# A nanobody at an acidic protein surface

A surface that mixes carboxylates with nonpolar side chains poses a double problem: a binder must cover the hydrocarbon without stripping water from charges it cannot pair. The target here, a CENP-V/GFA domain-containing protein from Alphaproteobacteria, presented such a surface to a 116-residue nanobody. All structures and binding effects described here were computed, and none was measured.

Target sequence: MSDGATLTGGCLCGAVRYQVAEQPMGVVNCHCGQCRRFHGHFGAYITIPRETVAVSDADGALSWYRSSAKARRGFCSRCGSSLFWSGDESDLLDVAAGSLDQPTGLATLRHIHVADKADYYMIDDGLERFPQGAPEPP

Starting nanobody: QLQLVESGGGLVQAGGSMRLSCAASGTIGYYTVGWHRQAPGKQRELVAKIILIYTFYDDSVKGRFTISRDNTKNTVYLQMNSLKVEDTAVYYCAARKGSYVKEYYWGQGTQVTVSS

In silico complex, binder last:
Amino acid sequence: MSDGATLTGGCLCGAVRYQVAEQPMGVVNCHCGQCRRFHGHFGAYITIPRETVAVSDADGALSWYRSSAKARRGFCSRCGSSLFWSGDESDLLDVAAGSLDQPTGLATLRHIHVADKADYYMIDDGLERFPQGAPEPP
Amino acid sequence: QLQLVESGGGLVQAGGSMRLSCAASGTIGYYTVGWHRQAPGKQRELVAKIILIYTFYDDSVKGRFTISRDNTKNTVYLQMNSLKVEDTAVYYCAARKGSYVKEYYWGQGTQVTVSS
């Protein structure tokens, strides 16, 4: 165990597990239509360099759905848990925050794609909201 | 096409410091940007890289070199402290975006010479 730098997680059934070797910045909530359909509400992600993620999947349960021309979504084929979002043009991997083992020590940072938000809930946490994607980080 | 221009190289005595700059022609906040170096007769090697807030260093420079970025200026820096003669090389800035894209953008290089 490292000094709090390593997080772990996986799917509901345990067939797909992973470790993250770096402390994430925090959680970003994506309210776009694809995330709504894929996650059943909105997508909550940590964004980390893919090289810092080690996946254990001895039974081959991790499956990928190509959700757009330039991105695919990882999920467990046995239990259906959403795990990853992977953009083709990035060395980063988005990991579903809900698949992380508790406690994470993380907090929500901001909301993106709020222009596409569903009508059945409100965002009232006072965090930054972007109608589309987030601006380039500072 | 992303263009990268290095600056800041030159002659410095061992033990000294120098800062290199890599100015990009466009936004680089989601790119992996790295500094590579090539000493005479040697292969080009990665020295340091940055993506978002995450930094990675070759063991030979840990504790002496610091990579940083200023996305408002589309610029990545390499602060080099406690320089050694062995650090003498042409330093290249490189940027890429995405594991599935074979495009890699390189600057022209800047010479760093460390004299004893």
């Amino acid at each position: 165990m490292s000094d709090g730098a390593t997080l772990t997680g996986g799917c509901l059934c345990g067939a797909v597990r992973y470790q993250v070797a770096e402390q994430p910045m925090g959680v970003v909530n994506c309210h776009c239509g694809q995330c709504r359909r894929f996650h059943g509400h909105f997508g909550a992600y940590i964004t980390i360099p893919r090289e810092t993620v080690a996946v254990s999947d001895a039974d081959g349960a991790l499956s990928w759905y190509r959700s757009s021309a330039k991105a695919r979504r990882g999920f467990c084929s046995r239990c259906g848990s959403s795990l990853f979002w992977s953009g083709d043009e990035s060395d980063l991997l988005d990991v579903a925050a809900g698949s992380l083992d508790q406690p994470t020590g993380l907090a929500t940072l901001r909301h993106i794609h709020v222009a596409d938000k569903a009508d059945y809930y409100m965002i009232d946490d006072g965090l930054e909201r972007f109608p589309q994607g987030a601006p380039e980080p500072p | 096409q992303l263009q990268l221009v290095e600056s800041g190289g030159g002659l410095v005595q061992a033990g000294g410091s120098m800062r290199l700059s890599c100015a990009a022609s466009g936004t680089i906040g989601y790119y992996t940007v790295g500094w590579h170096r090539q000493a005479p007769g040697k292969q080009r090697e990665l020295v340091a890289k940055i993506i978002l807030i995450y930094t990675f260093y070759d063991d030979s420079v840990k504790g002496r070199f610091t990579i940083s970025r200023d996305n408002t200026k589309n610029t990545v820096y390499l602060q080099m402290n406690s320089l050694k003669v062995e650090d003498t090389a042409v330093y290249y800035c490189a940027a890429r975006k995405g594991s599935y894209v074979k495009e890699y953008y390189w600057g022209q290089g800047t010479q760093v010479t460390v004299s004893s």

Numbering runs sequentially along each chain and follows no antibody scheme. In the starting model, the binder's first recognition loop, CDR1, lay along the target's tail at E136 and P137. CDR2 covered target M25, P49 and L92, while CDR3 met the acidic loop from D88 to D91. Each variant was made from the best design so far, the incumbent, and compared with it.

## The nonpolar patch and neighboring loops

The first variant combined I51L and G98F. Binder I51 had rested against target P49, D91 and L92, and G98 had shared a backbone hydrogen bond with target E89. Bearing these substitutions, the binder was predicted to bind much less strongly. It could not be placed reliably on the target. A phenyl ring may have crowded the acidic loop, or leucine's different branching may have fitted poorly.

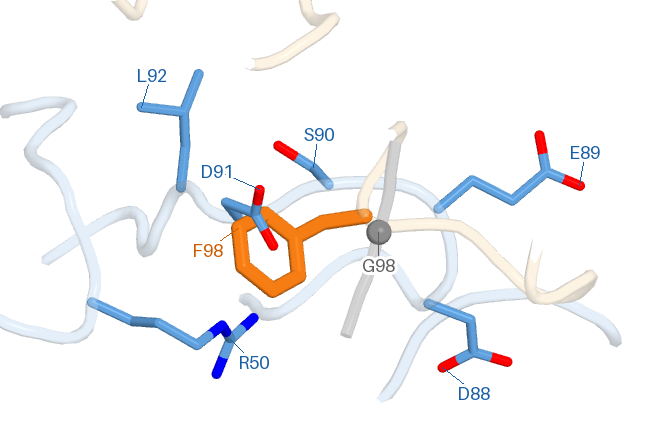
G98F is laid onto the earlier pose near target D88 to L92, with the old side chain gray, the new one orange and target residues blue. In every panel, a dashed line is a polar contact in that particular model; the text counts only contacts that most of the models share.

Next came G29H with Y54N. The backbone of binder G29 had hydrogen-bonded to target E136, while Y54 had touched target E22, I48 and P49 and bonded to the backbone of T47. The predicted outcome for binding was a steep decline. No dependable complex emerged. Loss of the broad aromatic contact was a plausible cause, though the histidine could also have contributed.

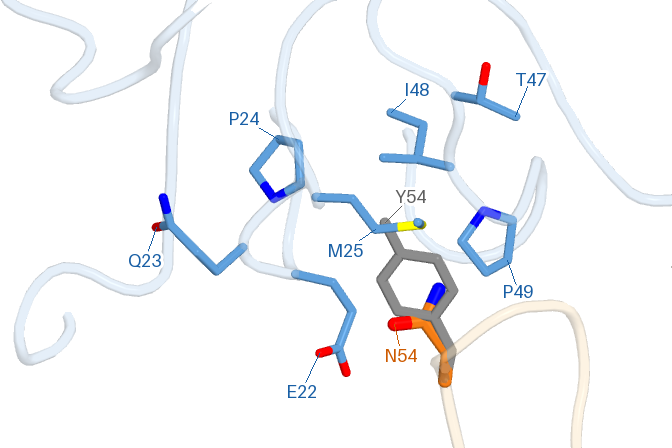
Y54N is laid onto the earlier pose among target E22 to M25 and T47 to P49.

G29E alone replaced the same glycine, whose backbone had engaged target E136. It rendered the binder less potent in the prediction. The binding geometry was uncertain, but a new carboxylate beside E136 could have been repelled, and any side chain would have reduced the loop's freedom to bend.

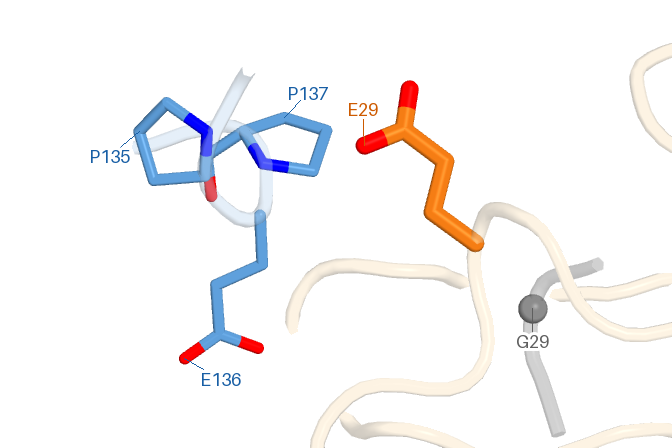
G29E is shown beside target P135, E136 and P137.

Another variant joined Y30P, Y54N and G98D. Binder Y30 had lain against target E136 and P137, Y54 against E22, I48 and P49, and G98 had bonded to E89. With these substitutions, the binder was expected to bind far less strongly. The model settled on no trustworthy arrangement. Two aromatic rings had gone and an acid had been set beside an acidic loop, any of which might have mattered.

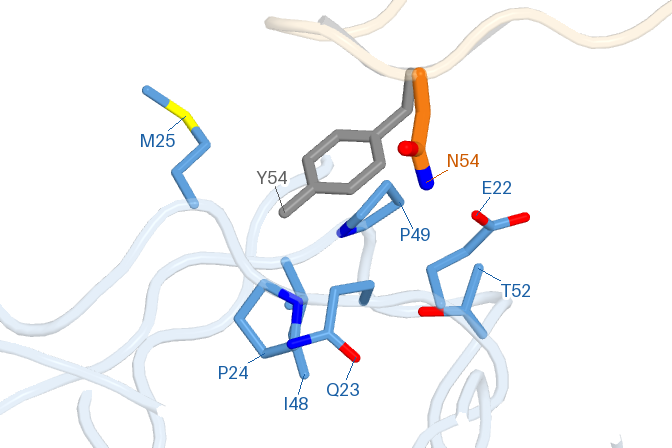
Y54N is overlaid on the earlier pose near target E22 to M25, I48, P49 and T52.

## CDR1 and the target's tail

Y31L altered a binder tyrosine that had made no lasting contact with the target. The computed outcome was an improvement, and this variant became the incumbent. Leucine made no lasting contact either, so the contacts did not explain the gain; an effect on the shape of CDR1 was one possibility.

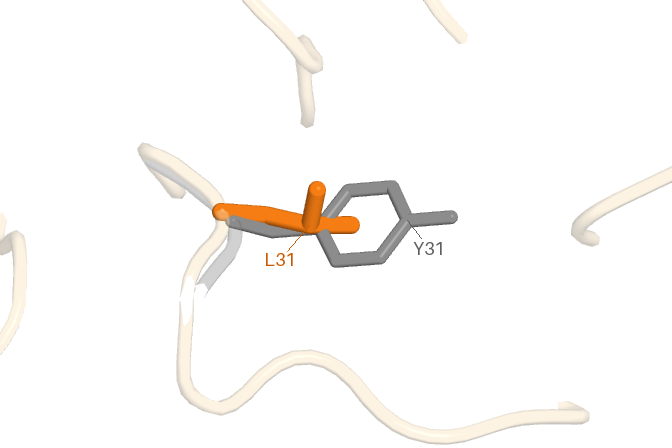
Y31L is shown with no target residue close enough to be drawn.

Y30D and V101I were then tried together. In the new incumbent, binder Y30 had touched target P137 and hydrogen-bonded to the backbone of P135, while V101 had leaned on target E89. The pair rendered the binder far less potent in the model. With no reliable placement to inspect, the likelier cause seemed to be the exchange of a ring for a negative charge near target E136, although V101I could not be excluded.

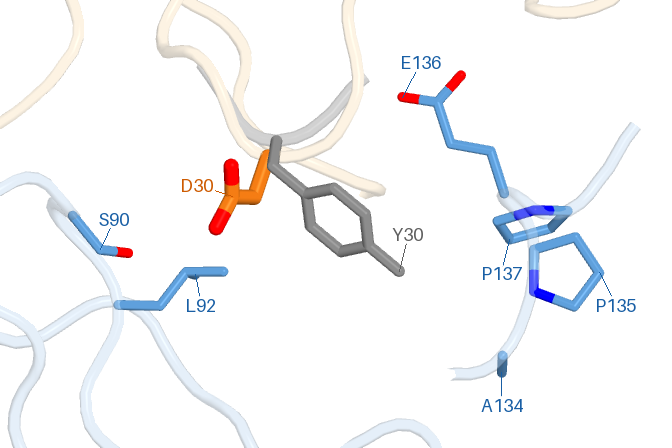
Y30D is shown with target S90, L92 and A134 to P137.

## The acidic loop and the CDR2 aromatics

T32S, R96N and Y100L all changed binder residues facing the acidic loop. T32 had hydrogen-bonded to target D91, R96 had formed a salt bridge with it, and Y100 had contacted target D88. Bearing all three, the binder was predicted to bind much less strongly. Its position was unresolved. Target D91 had presumably lost its countercharge, but the mutations' separate effects remained unknown.

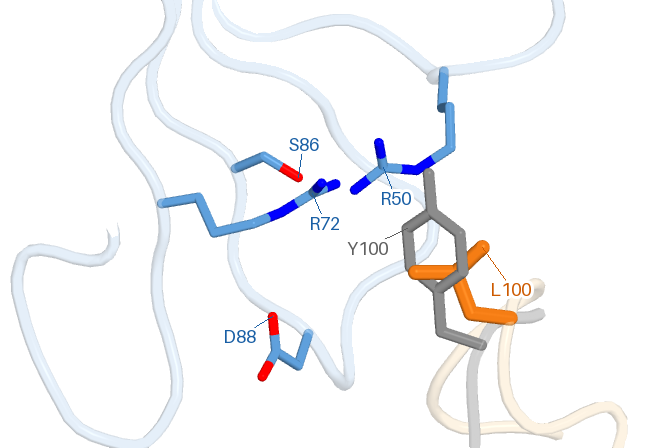
Y100L is shown near target R50, R72, S86 and D88.

The next changes were I28K, F56T and Y100D. Binder I28 had only grazed target E136, F56 had covered target P49, E51 and T52, and Y100 had met D88. The modelled result was a large decline in binding, without a credible docked structure. Threonine probably could not cover what phenylalanine had, and aspartate may have been repelled by target D88.

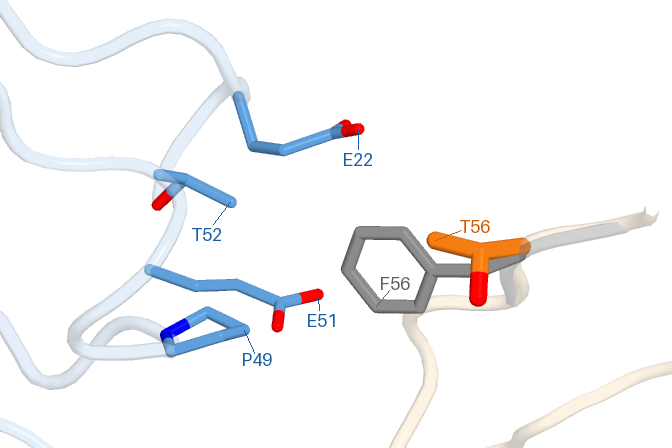
F56T is laid onto the earlier pose beside target E22, P49, E51 and T52.

Y54N was then made by itself. Binder Y54 had still been touching target E22, I48 and P49, with its hydrogen bond now directed to the backbone of Q23. The mutation rendered the binder much less potent by prediction, and no secure pose remained. Asparagine can form hydrogen bonds, but it apparently lacked the necessary reach and flat surface. This loss alone could have accounted for the earlier declines involving Y54N, without showing that the accompanying mutations were harmless.

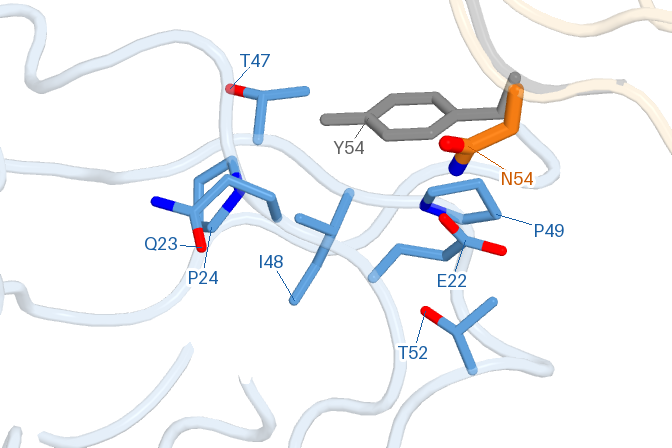
Y54N is superimposed on the earlier pose with target E22 to P24, T47 to P49 and T52.

## Around target E136, P137 and L92

G29V was paired with Y100K, replacing the binder glycine bonded to target E136 and the tyrosine against target D88. So substituted, the binder was computed to bind less strongly. V29 touched target E136 and P137, but K100 found no steady partner. Binder Y30 lost its hold on target P135 and P137, and binder K97 lost contact with target E89. Valine may have gained its place at the expense of its aromatic neighbor, while a positive charge near the acidic loop did not ensure a salt bridge.

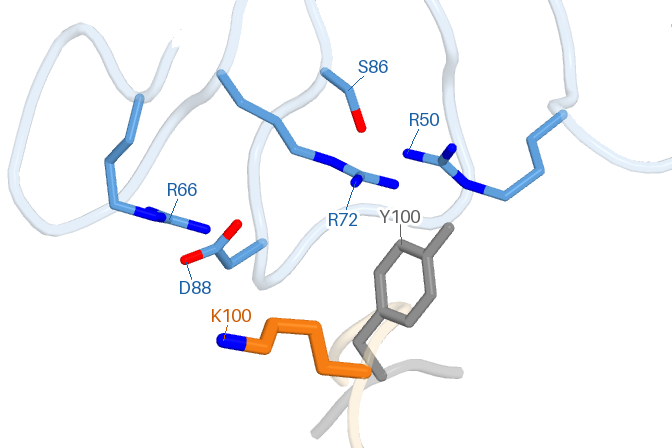
Y100K is shown with target R50, R66, R72, S86 and D88.

T27K and Y30W followed. Binder T27 had contacted target E136, and Y30 had engaged target P137 and the backbone of P135. The predicted outcome was an improvement, and both mutations passed into the incumbent. K27 still touched E136, with no salt bridge evident. W30 lacked the tyrosine's hydrogen bond but spread across target L92, A134, E136 and P137, and binder I28 gained a backbone hydrogen bond to E136. The larger indole plausibly helped by spanning the tail and L92, though this variant did not isolate it.

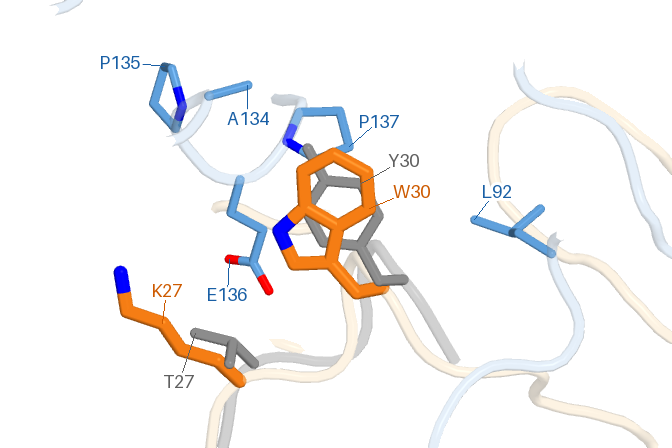
Y30W and T27K are shown with target L92 and A134 to P137.

I51F and G98Y introduced two rings. Binder I51 had sat against target P49, D91 and L92, and G98 had lightly brushed target D88 to D91. The mutations rendered the binder far less potent in the calculation, which gave no convincing complex. As with I51L and G98F, a close fit had probably been disturbed, but both variants changed both positions and could not show which one mattered.

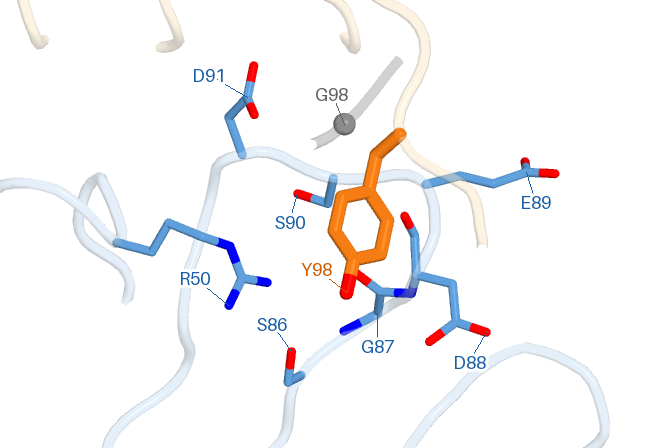
G98Y is laid onto the earlier pose near target R50 and S86 to D91.

G29R placed a positive side chain where the binder's backbone had bonded to target E136. Bearing this substitution, the binder was expected to bind much less strongly. Its contacts could not be assigned. Since glutamate had also fared worse alone, as had histidine and valine in combinations, the position probably depended on glycine's small size or backbone freedom more than on charge.

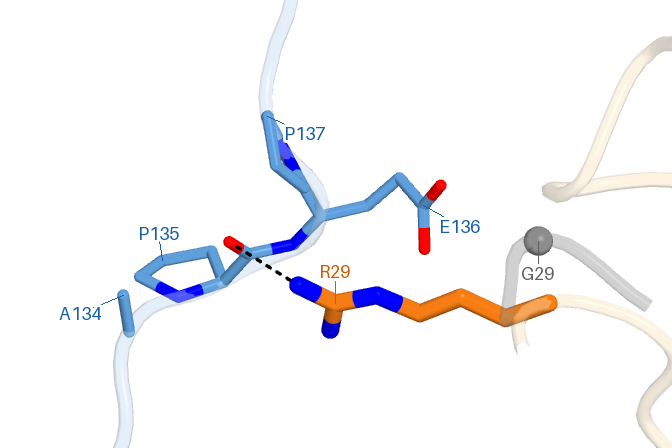
G29R is shown beside target A134 to P137.

Two exchanges between isomers came next, I28L and L52I. Binder I28 had bonded through its backbone to target E136, and L52 had nestled against target L92 and P137. The computed outcome was a sharp decline, with no well-defined binding mode. Side-chain size and hydrophobicity had hardly changed, which suggested that the location of the branch mattered at one or both positions.

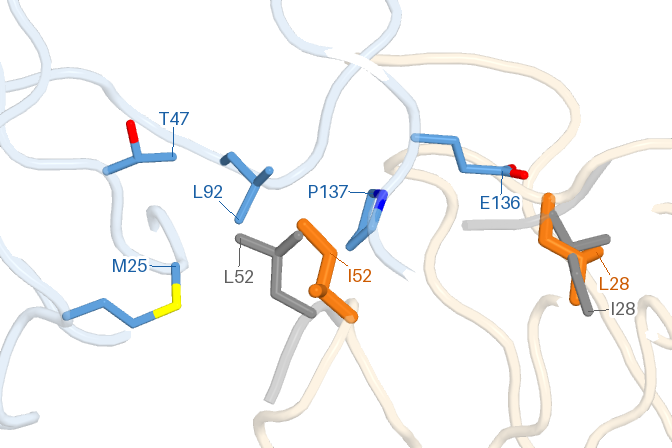
L52I and I28L are laid onto the earlier pose with target M25, T47, L92, E136 and P137.

## The rim of the interface

K27T, T55P and V101S were made together. Binder K27 had touched target E136, V101 had touched target E89, and T55 had lacked a steady partner. The mutations rendered the binder more potent in the prediction, and all three were carried forward. None of the new residues held a steady target contact. Elsewhere, binder W30 traded its packing against target A134 for hydrogen bonds to the backbones of A134 and P135, and binder L52 reached target T47. Binder I28 lost its bond to E136, and I51 its contact with L92. Proline may have stiffened CDR2 and shifted the fit, but no single mutation could be credited.

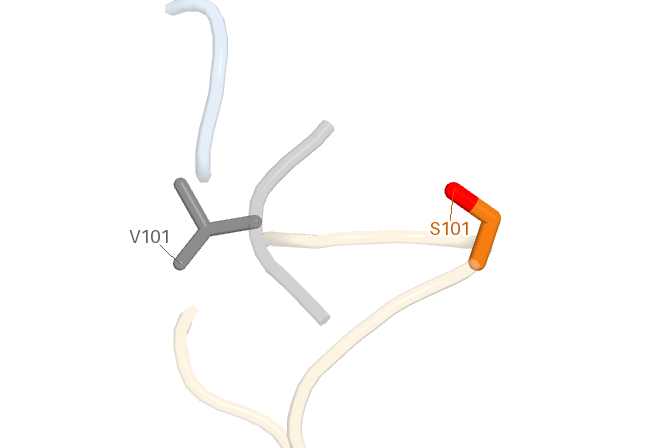
V101S is shown with the old binder laid onto the new pose and no target residue close enough to be drawn.

Y100W enlarged a binder residue that by then had no persistent target contact. Bearing this substitution, the binder was predicted to bind with about unchanged strength, and the incumbent was retained. W100 reached target K70, A71, W85 and G87. These added contacts brought no clear benefit, perhaps because ordering an exposed ring cost as much as it returned.

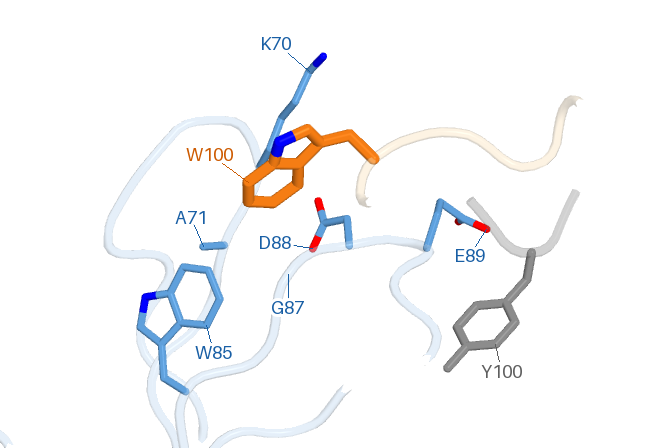
Y100W is shown near target K70, A71, W85 and G87 to E89, with the old binder laid onto the new pose.

## The interface as a whole

The best design was the incumbent established by K27T, T55P and V101S. With T27 restored, it differed from the start by Y30W, Y31L, T55P and V101S. Its predicted binding was far better than that of the starting nanobody, and its interface was modelled with confidence.

Final nanobody: QLQLVESGGGLVQAGGSMRLSCAASGTIGWLTVGWHRQAPGKQRELVAKIILIYPFYDDSVKGRFTISRDNTKNTVYLQMNSLKVEDTAVYYCAARKGSYSKEYYWGQGTQVTVSS

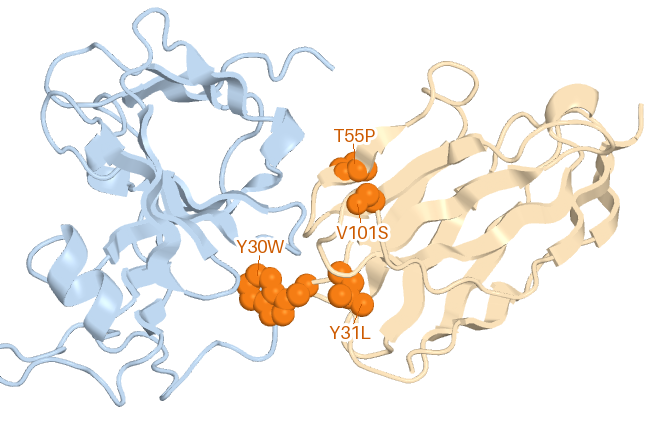
The final complex is shown with the target pale blue, the binder pale orange and the side chains that differ from the start as orange spheres.

The predictions favored an interface carried by CDR1 and CDR2. Tryptophan at binder position 30 spanned target L92 and the tail while hydrogen-bonding to the tail's backbone. The binder's aliphatic I51, L52 and I53 covered the patch around target M25, P49 and L92, and its aromatic Y54 and F56 both met target P49, with the clearest evidence supporting tyrosine at 54. Target carboxylates had specific partners: binder T32 offered a hydrogen bond to D91, and binder K49 a salt bridge to E51. Outside the steady contacts, leucine was preferred to tyrosine at binder position 31, while P55 and S101 were supported only in combination.

The predictions also favored keeping glycine at binder position 29. Less directly, they argued against replacing G98 or R96, rebranching the aliphatic residues of CDR2, removing the rings at 30 and 56, or adding acids opposite the target's own. Neither an added positive charge nor extra contact at the rim was enough to ensure better predicted binding.